# Mutations in a minibinder against a DUF1018 domain-containing protein

The target is a DUF1018 domain-containing protein from Methylococcaceae, possibly represented here by a single domain. The site is a mostly helical surface near its C-terminus, where hydrophobic side chains lie among charged and polar ones.

Target sequence: MSKKRFVQAVVIRSLPELPKLSAAINYAEGLWDGLTQHGYGADKGMPNENKDWYQALTSRQKKWFTGFWNAFNYKNNRNGAAMRWAQLGDLTPEEYKVIIEAAKKEAVKQLPSGQARKMAQGWLHEKRYQDYQPSKQTKVVEKTHVLMRLNNELKAIKKLYESSKSDALLKQIEKLEQAIRDARV

Starting binder sequence: SKEKAKKQLKIIEEILLEFLKITNEFEDEIIKNSNDKKITLELLSEMNDFKQDFLEDLFDYVEIIKEKEKQ

Co-folded model of the target and the binder:
Amino acid sequence: MSKKRFVQAVVIRSLPELPKLSAAINYAEGLWDGLTQHGYGADKGMPNENKDWYQALTSRQKKWFTGFWNAFNYKNNRNGAAMRWAQLGDLTPEEYKVIIEAAKKEAVKQLPSGQARKMAQGWLHEKRYQDYQPSKQTKVVEKTHVLMRLNNELKAIKKLYESSKSDALLKQIEKLEQAIRDARV
Amino acid sequence: SKEKAKKQLKIIEEILLEFLKITNEFEDEIIKNSNDKKITLELLSEMNDFKQDFLEDLFDYVEIIKEKEKQ
């Protein structure tokens, strides 16, 4: 089924409830874009890259995209970046903060000599902002390091306690044993 | 003397606790500010090696203190 035929069908069915033709077309195109992003519709499933995607953003999306565009600070292929921004859909403020903080870190990242920066379009498409968030695998690595550190500290403090018998070291032993139990959860 | 040994061990205790505090803060900064998992693991490995060297020296000194206490 082509985009044109889908839009025509939705417009015809929507006109009684949407009194303006332009509103019915925007509604139908929004449905098409959403369905194709989820794998329904045309065989290619590609958004229209000739469209002015920045102008198609809502006011809130434009404001937040502009913040991202400036924070990312590698101004190449704005229309492609705006297209990928639209594909994120409605972001919560928390989701937006994640992307902005990742963009700021990407902008100051040191690259090997001769390596070009990744463009915003590809960076958004590949969800590279998630690289700056603890993943499940990253969280396992961080948890493993913290457990190793706590166990090594406990070993060292227990060894010194054998010689000193300090009440301060005993309290520290109890604190570390509790921290190890808590970190295993 | 036993009193001298207790005083020296108290100093060693203070050094150990301060060392752990400083190294933990530095490791937490490495993890917090990391953009690259491989670089993070390399820096934490270097920190672990440094900490092991420090602890070996510290406990060699504890053994010296304990040996002098027997005198």

The 71-residue binder meets the site with two helices. Below, positions up to 71 belong to the binder and those above 100 to the target. All structures and binding outcomes are computational predictions, not measurements. Each candidate is built on and compared with the baseline, the best design up to that point.

## N to E at position 35, F to K at 59, K to I at 66

Loop residue N35 has no persistent target contact. In helix 2, F59 rests against A156, K159 and L160, while K66 grazes S163. The candidate is predicted to bind far more weakly and cannot be placed reliably on the target. A lysine at 59 would bring charge to a largely hydrophobic patch beside K159, a plausible cause, though the three mutations are not separated.

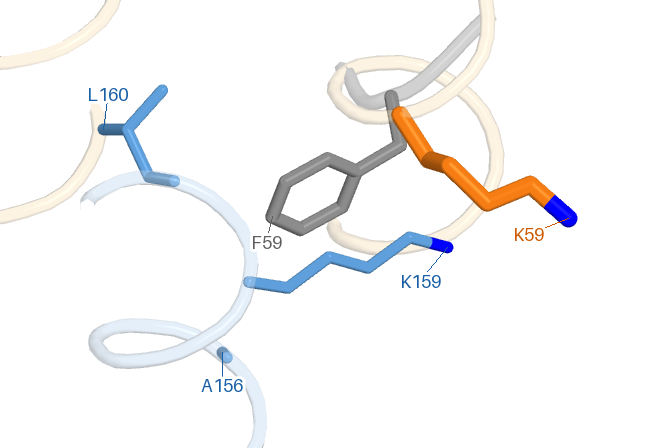
F to K at position 59, overlaid on the baseline pose near A156, K159 and L160, with the old side chain gray, the new one orange and target residues blue. Each close-up shows one of several predicted models, with close polar atoms joined by dashes; only those that persist from model to model count as bonds in the text.

## L to A at position 9, D to S at 28

Both sit in helix 1, where L9 touches S164 and D28 forms a salt bridge with R149. Predicted affinity is much lower, and the binding mode becomes uncertain. Alanine offers less packing surface and serine has no charge to pair with arginine, so either loss could contribute.

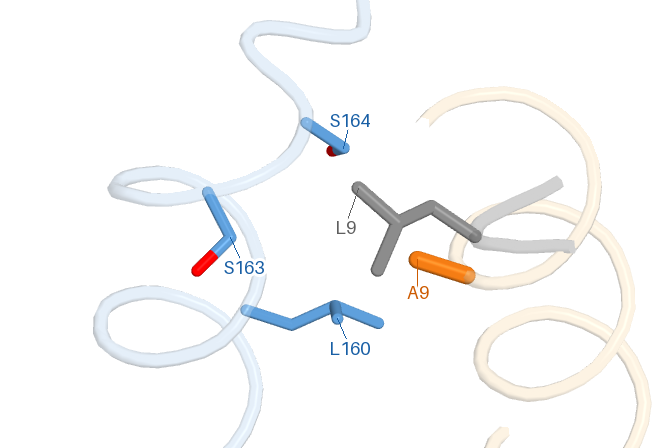
L to A at position 9, overlaid on the baseline pose near L160, S163 and S164.

## I to V at position 12, K to A at 37

I12 in helix 1 lies against L160, and K37 in helix 2 against V141. The pair is expected to enhance affinity, and both mutations enter the baseline. V12 still meets L160, A37 now touches Q137, and the binder shifts, with L17 gaining contact with Q172. Smaller side chains may let the helices settle more favorably, but neither mutation can be credited alone.

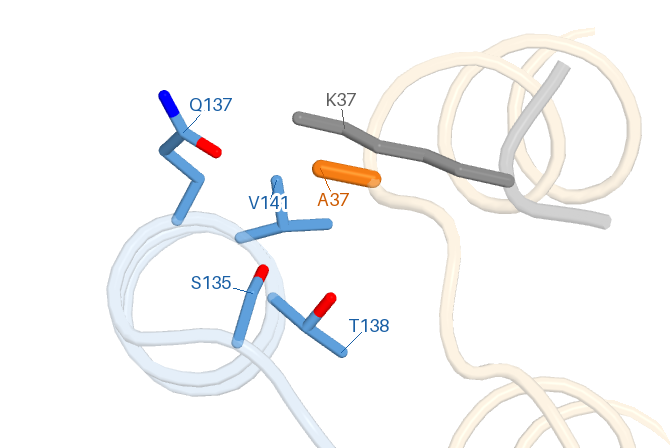
K to A at position 37, with S135, Q137, T138 and V141.

## L to T at position 44, F to R at 59

In helix 2, L44 leans on H145 and F59 covers A156, K159 and L160. This candidate is a far poorer predicted binder, with no dependable pose. Both mutations replace nonpolar packing surface with polar groups, and arginine may also repel K159.

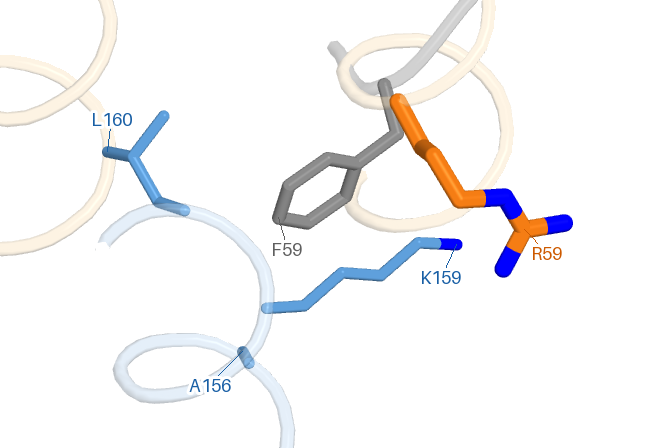
F to R at position 59, overlaid on the baseline pose near A156, K159 and L160.

## I to L at position 31, D to G at 36, F to L at 59

I31 in helix 1 contacts E142, loop residue D36 brushes T138, and F59 sits on its patch around L160. Predicted affinity falls sharply, and the placement is unreliable. Leucine keeps position 59 hydrophobic, hinting that the ring's size or shape matters, although the altered branching at 31 or a more flexible loop could also be responsible.

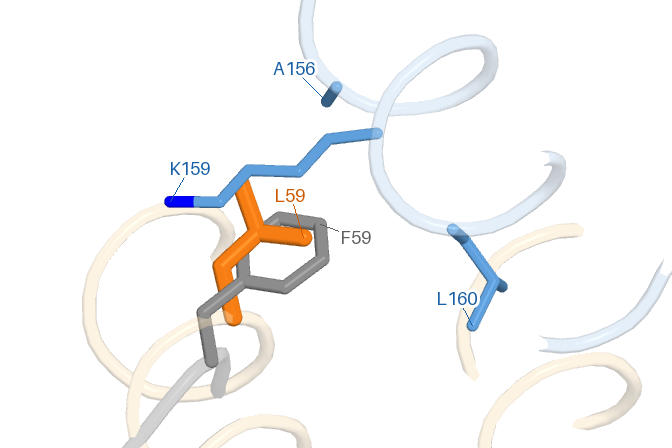
F to L at position 59, with A156, K159 and L160.

## N to R at position 24

N24, in helix 1, hydrogen-bonds to R149 and E153 and also packs against R149. Predicted affinity is essentially unchanged, so the baseline keeps asparagine. In a shifted pose, R24 forms a salt bridge with E153 but lies against the similarly charged R149. The attraction and repulsion may roughly cancel.

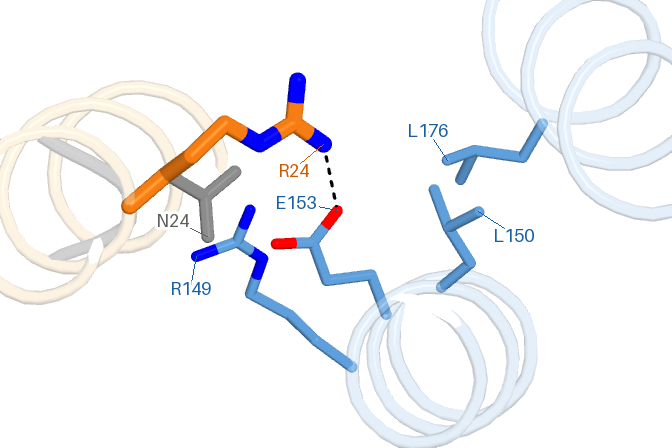
N to R at position 24, with the old binder overlaid on the new pose, near R149 and E153.

## E to Q at position 13, E to D at 27, I to L at 31

Along helix 1, E13 hydrogen-bonds to S166 and touches L169, E27 hydrogen-bonds to H145 and pairs with R149, and I31 meets E142. Together the mutations are expected to reduce affinity greatly. The binder moves, and Q13 and L31 keep their predecessors' contacts. D27 holds H145 but loses the R149 salt bridge, so its shorter reach may explain part of the decline.

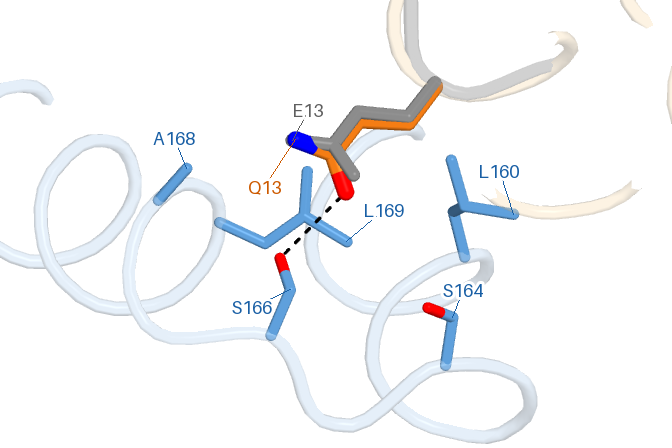
E to Q at position 13, with the old binder overlaid on the new pose, near S166 and L169.

## E to D at position 27, F to Q at 59

E27 links H145 and R149, while F59 lies across A156, K159 and L160. The candidate is predicted to bind much more weakly, and its position on the target is unresolved. Shortening the acid and replacing the ring with a polar amide may disturb two separate parts of the interface.

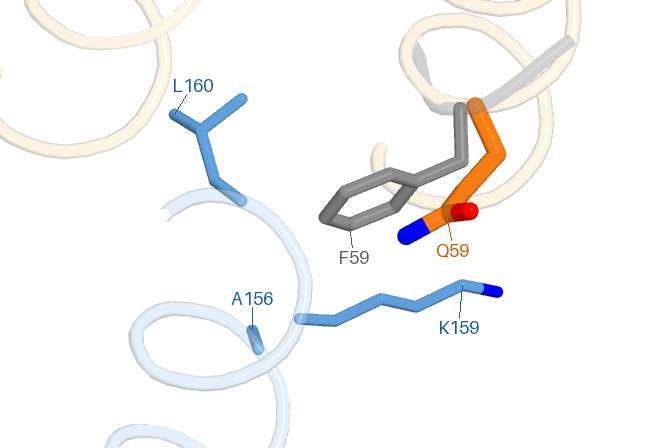
F to Q at position 59, overlaid on the baseline pose near A156, K159 and L160.

## L to Q at position 16, N to S at 33

Within helix 1, L16 nestles against I157 and L160, whereas N33 has no lasting target contact. Predicted affinity is far lower, and no trustworthy pose emerges. The glutamine is the likelier cause, since an amide would find few hydrogen-bond partners against these hydrophobic side chains.

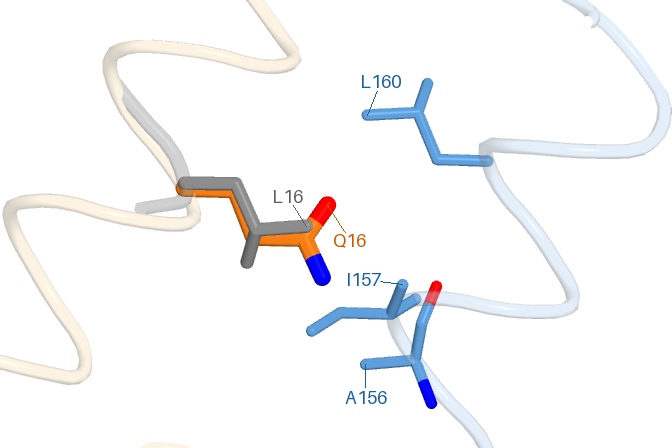
L to Q at position 16, overlaid on the baseline pose near A156, I157 and L160.

## E to D at position 27, N to D at 35, E to D at 46

E27 engages H145 and R149, N35 skims D131, Y132 and T138, and E46 in helix 2 has no regular target partner. The result is a much poorer predicted binder. In the shifted pose, D35 gains a backbone hydrogen bond with T138 and D46 still has no partner. D27 bonds to and packs against H145 but misses R149, a loss the new loop contact apparently cannot offset.

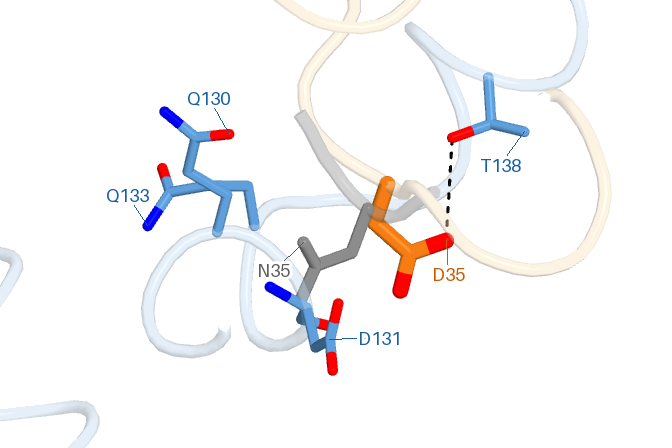
N to D at position 35, with the old binder overlaid on the new pose, near D131 and T138.

## L to K at position 20, L to V at 44

L20 in helix 1 contacts E153 and I157, and L44 contacts H145. A large reduction in affinity is expected, and the complex is poorly defined. Although lysine could pair with E153, its charge may be costly beside I157, and valine may be too short to reach H145.

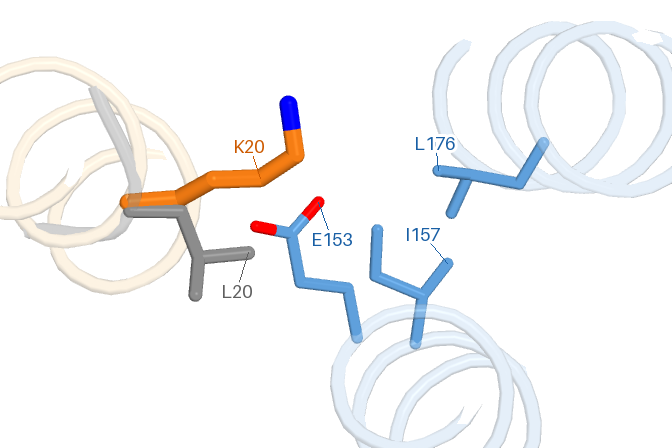
L to K at position 20, overlaid on the baseline pose near E153, I157 and L176.

## L to V at position 9, N to D at 48

L9 now touches both S163 and S164, while N48 in helix 2 lightly contacts H145 and M148. Predicted affinity drops steeply. V9 retains only S164, and D48 keeps the same slight contacts. Reduced packing, the added charge or the lower helix propensity of valine may matter, but the contacts alone do not explain so large an effect.

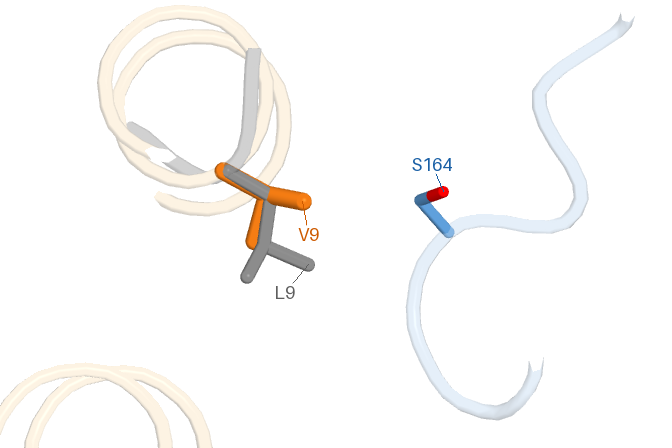
L to V at position 9, with the old binder overlaid on the new pose, near S164.

## N to Q at position 24, I to R at 31, N to L at 48

N24 bonds to R149 and E153, I31 rests on E142, and N48 sits at the edge of H145 and M148. This combination is predicted to bind far more weakly and yields no credible pose. A longer amide could disrupt the hydrogen bonds at 24, and arginine could fit poorly at 31 despite the nearby acid, but the cause remains open.

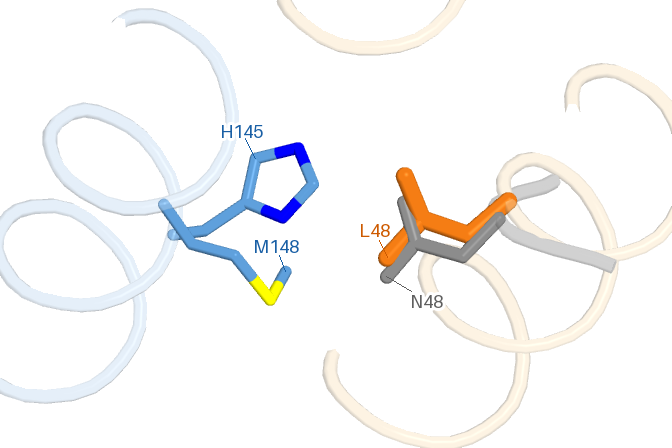
N to L at position 48, overlaid on the baseline pose near H145 and M148.

## E to D at position 27

Here the glutamate that bonds to H145 and pairs with R149 is shortened on its own. Predicted affinity is lower. D27 keeps both interactions, so no lost contact accounts for the result. With one fewer methylene, it may reach its partners with poorer geometry, which would fit the loss of R149 in two earlier combinations.

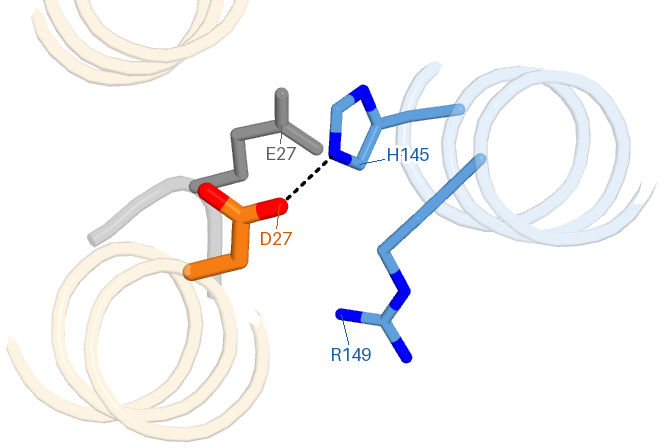
E to D at position 27, with H145 and R149.

## L to F at position 20

L20 sits against E153 and I157. The candidate is predicted to bind more tightly, and F20 joins the baseline. The ring preserves both contacts and adds A156, probably filling space that leucine leaves beside this small target residue.

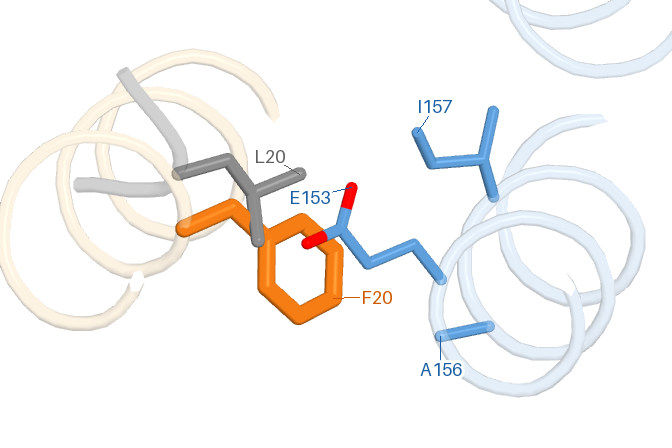
L to F at position 20, with E153, A156 and I157.

## D to Y at position 28, L to S at 44

D28 pairs with R149, and L44 lies on H145. These mutations are expected to reduce affinity severely. Y28 finds no stable partner, while S44 hydrogen-bonds to H145. As the binder shifts, I31 gains H145, but L9 leaves S164 and E27 loses its salt bridge. With neither acid paired to R149, the new contacts seem to be inadequate compensation.

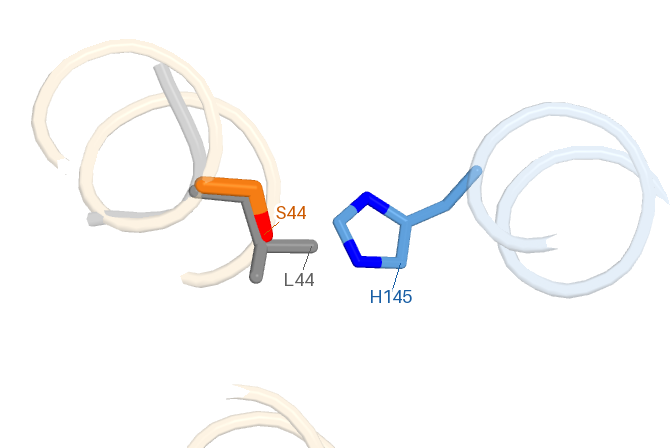
L to S at position 44, with the old binder overlaid on the new pose, near H145.

## N to R at position 24, T to M at 40, L to E at 41

N24 bonds to R149 and E153, while T40 and L41 in helix 2 both touch V141. The candidate is a better predicted binder, and all three mutations are kept. R24 again pairs with E153 while lying against R149. M40 spans T138 and V141, E41 retains V141, and A37 gains T138. Since R24 alone made little difference on an earlier baseline, broader packing around T138 is a plausible, unproven source of the gain.

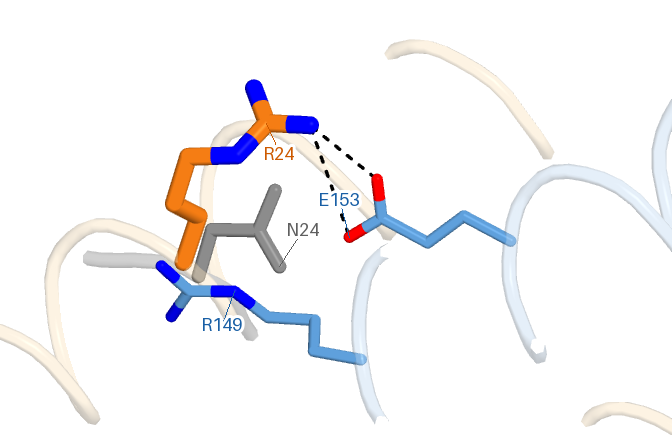
N to R at position 24, with R149 and E153.

## F to I at position 20, E to Q at 27, D to L at 36

F20 covers E153, A156 and I157, E27 engages H145 and R149, and D36 just reaches T138. Predicted affinity is much lower, with the binding mode left in doubt. Isoleucine gives up the ring's breadth and glutamine cannot form a salt bridge, so both may contribute, and the loop mutation's role is unknown.

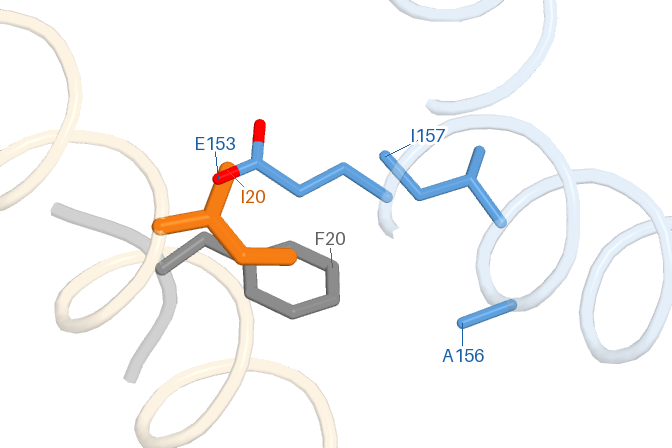
F to I at position 20, overlaid on the baseline pose near E153, A156 and I157.

## The final design

The best design carries V12, F20, R24, A37, M40 and E41. It is predicted to bind far more tightly than the starting binder, with a confidently modelled interface.

Final binder sequence: SKEKAKKQLKIVEEILLEFFKITREFEDEIIKNSNDAKIMEELLSEMNDFKQDFLEDLFDYVEIIKEKEKQ

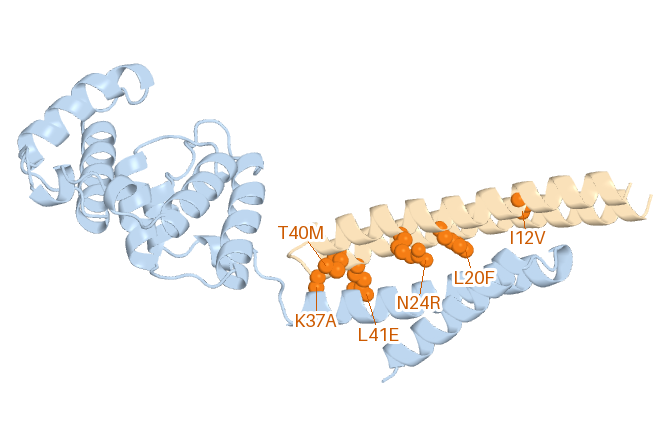
The final complex, with the target pale blue, the binder pale orange and side chains that differ from the start as orange spheres.

## What the predictions favor at this site

The predictions favor hydrophobic coverage of the target's A156, I157 and L160 by binder residues V12, L16, F20, L55 and F59. Phenylalanine at 20 is the only improvement isolated to one mutation. Every candidate replacing F59, even with leucine, has much lower predicted affinity, although each carries other mutations too. Charged or polar substitutions on this patch appear best avoided.

Around the target's H145 and R149, the predictions favor acids at binder positions 27 and 28, with glutamate preferred to aspartate at 27. Position 24 accommodates asparagine or arginine opposite E153. Leucine appears preferable to smaller residues at 44, against H145, and at 9, against S163 and S164, though this evidence also comes from combined mutations.

At one end of the site, E13 and L17 meet the target around S166, L169 and Q172. At the other, a small A37, a long M40 and E41 are favored in combination against Q137, T138 and V141. Throughout, designs that gain a hydrogen bond while losing the R149 pairing fare poorly in these predictions.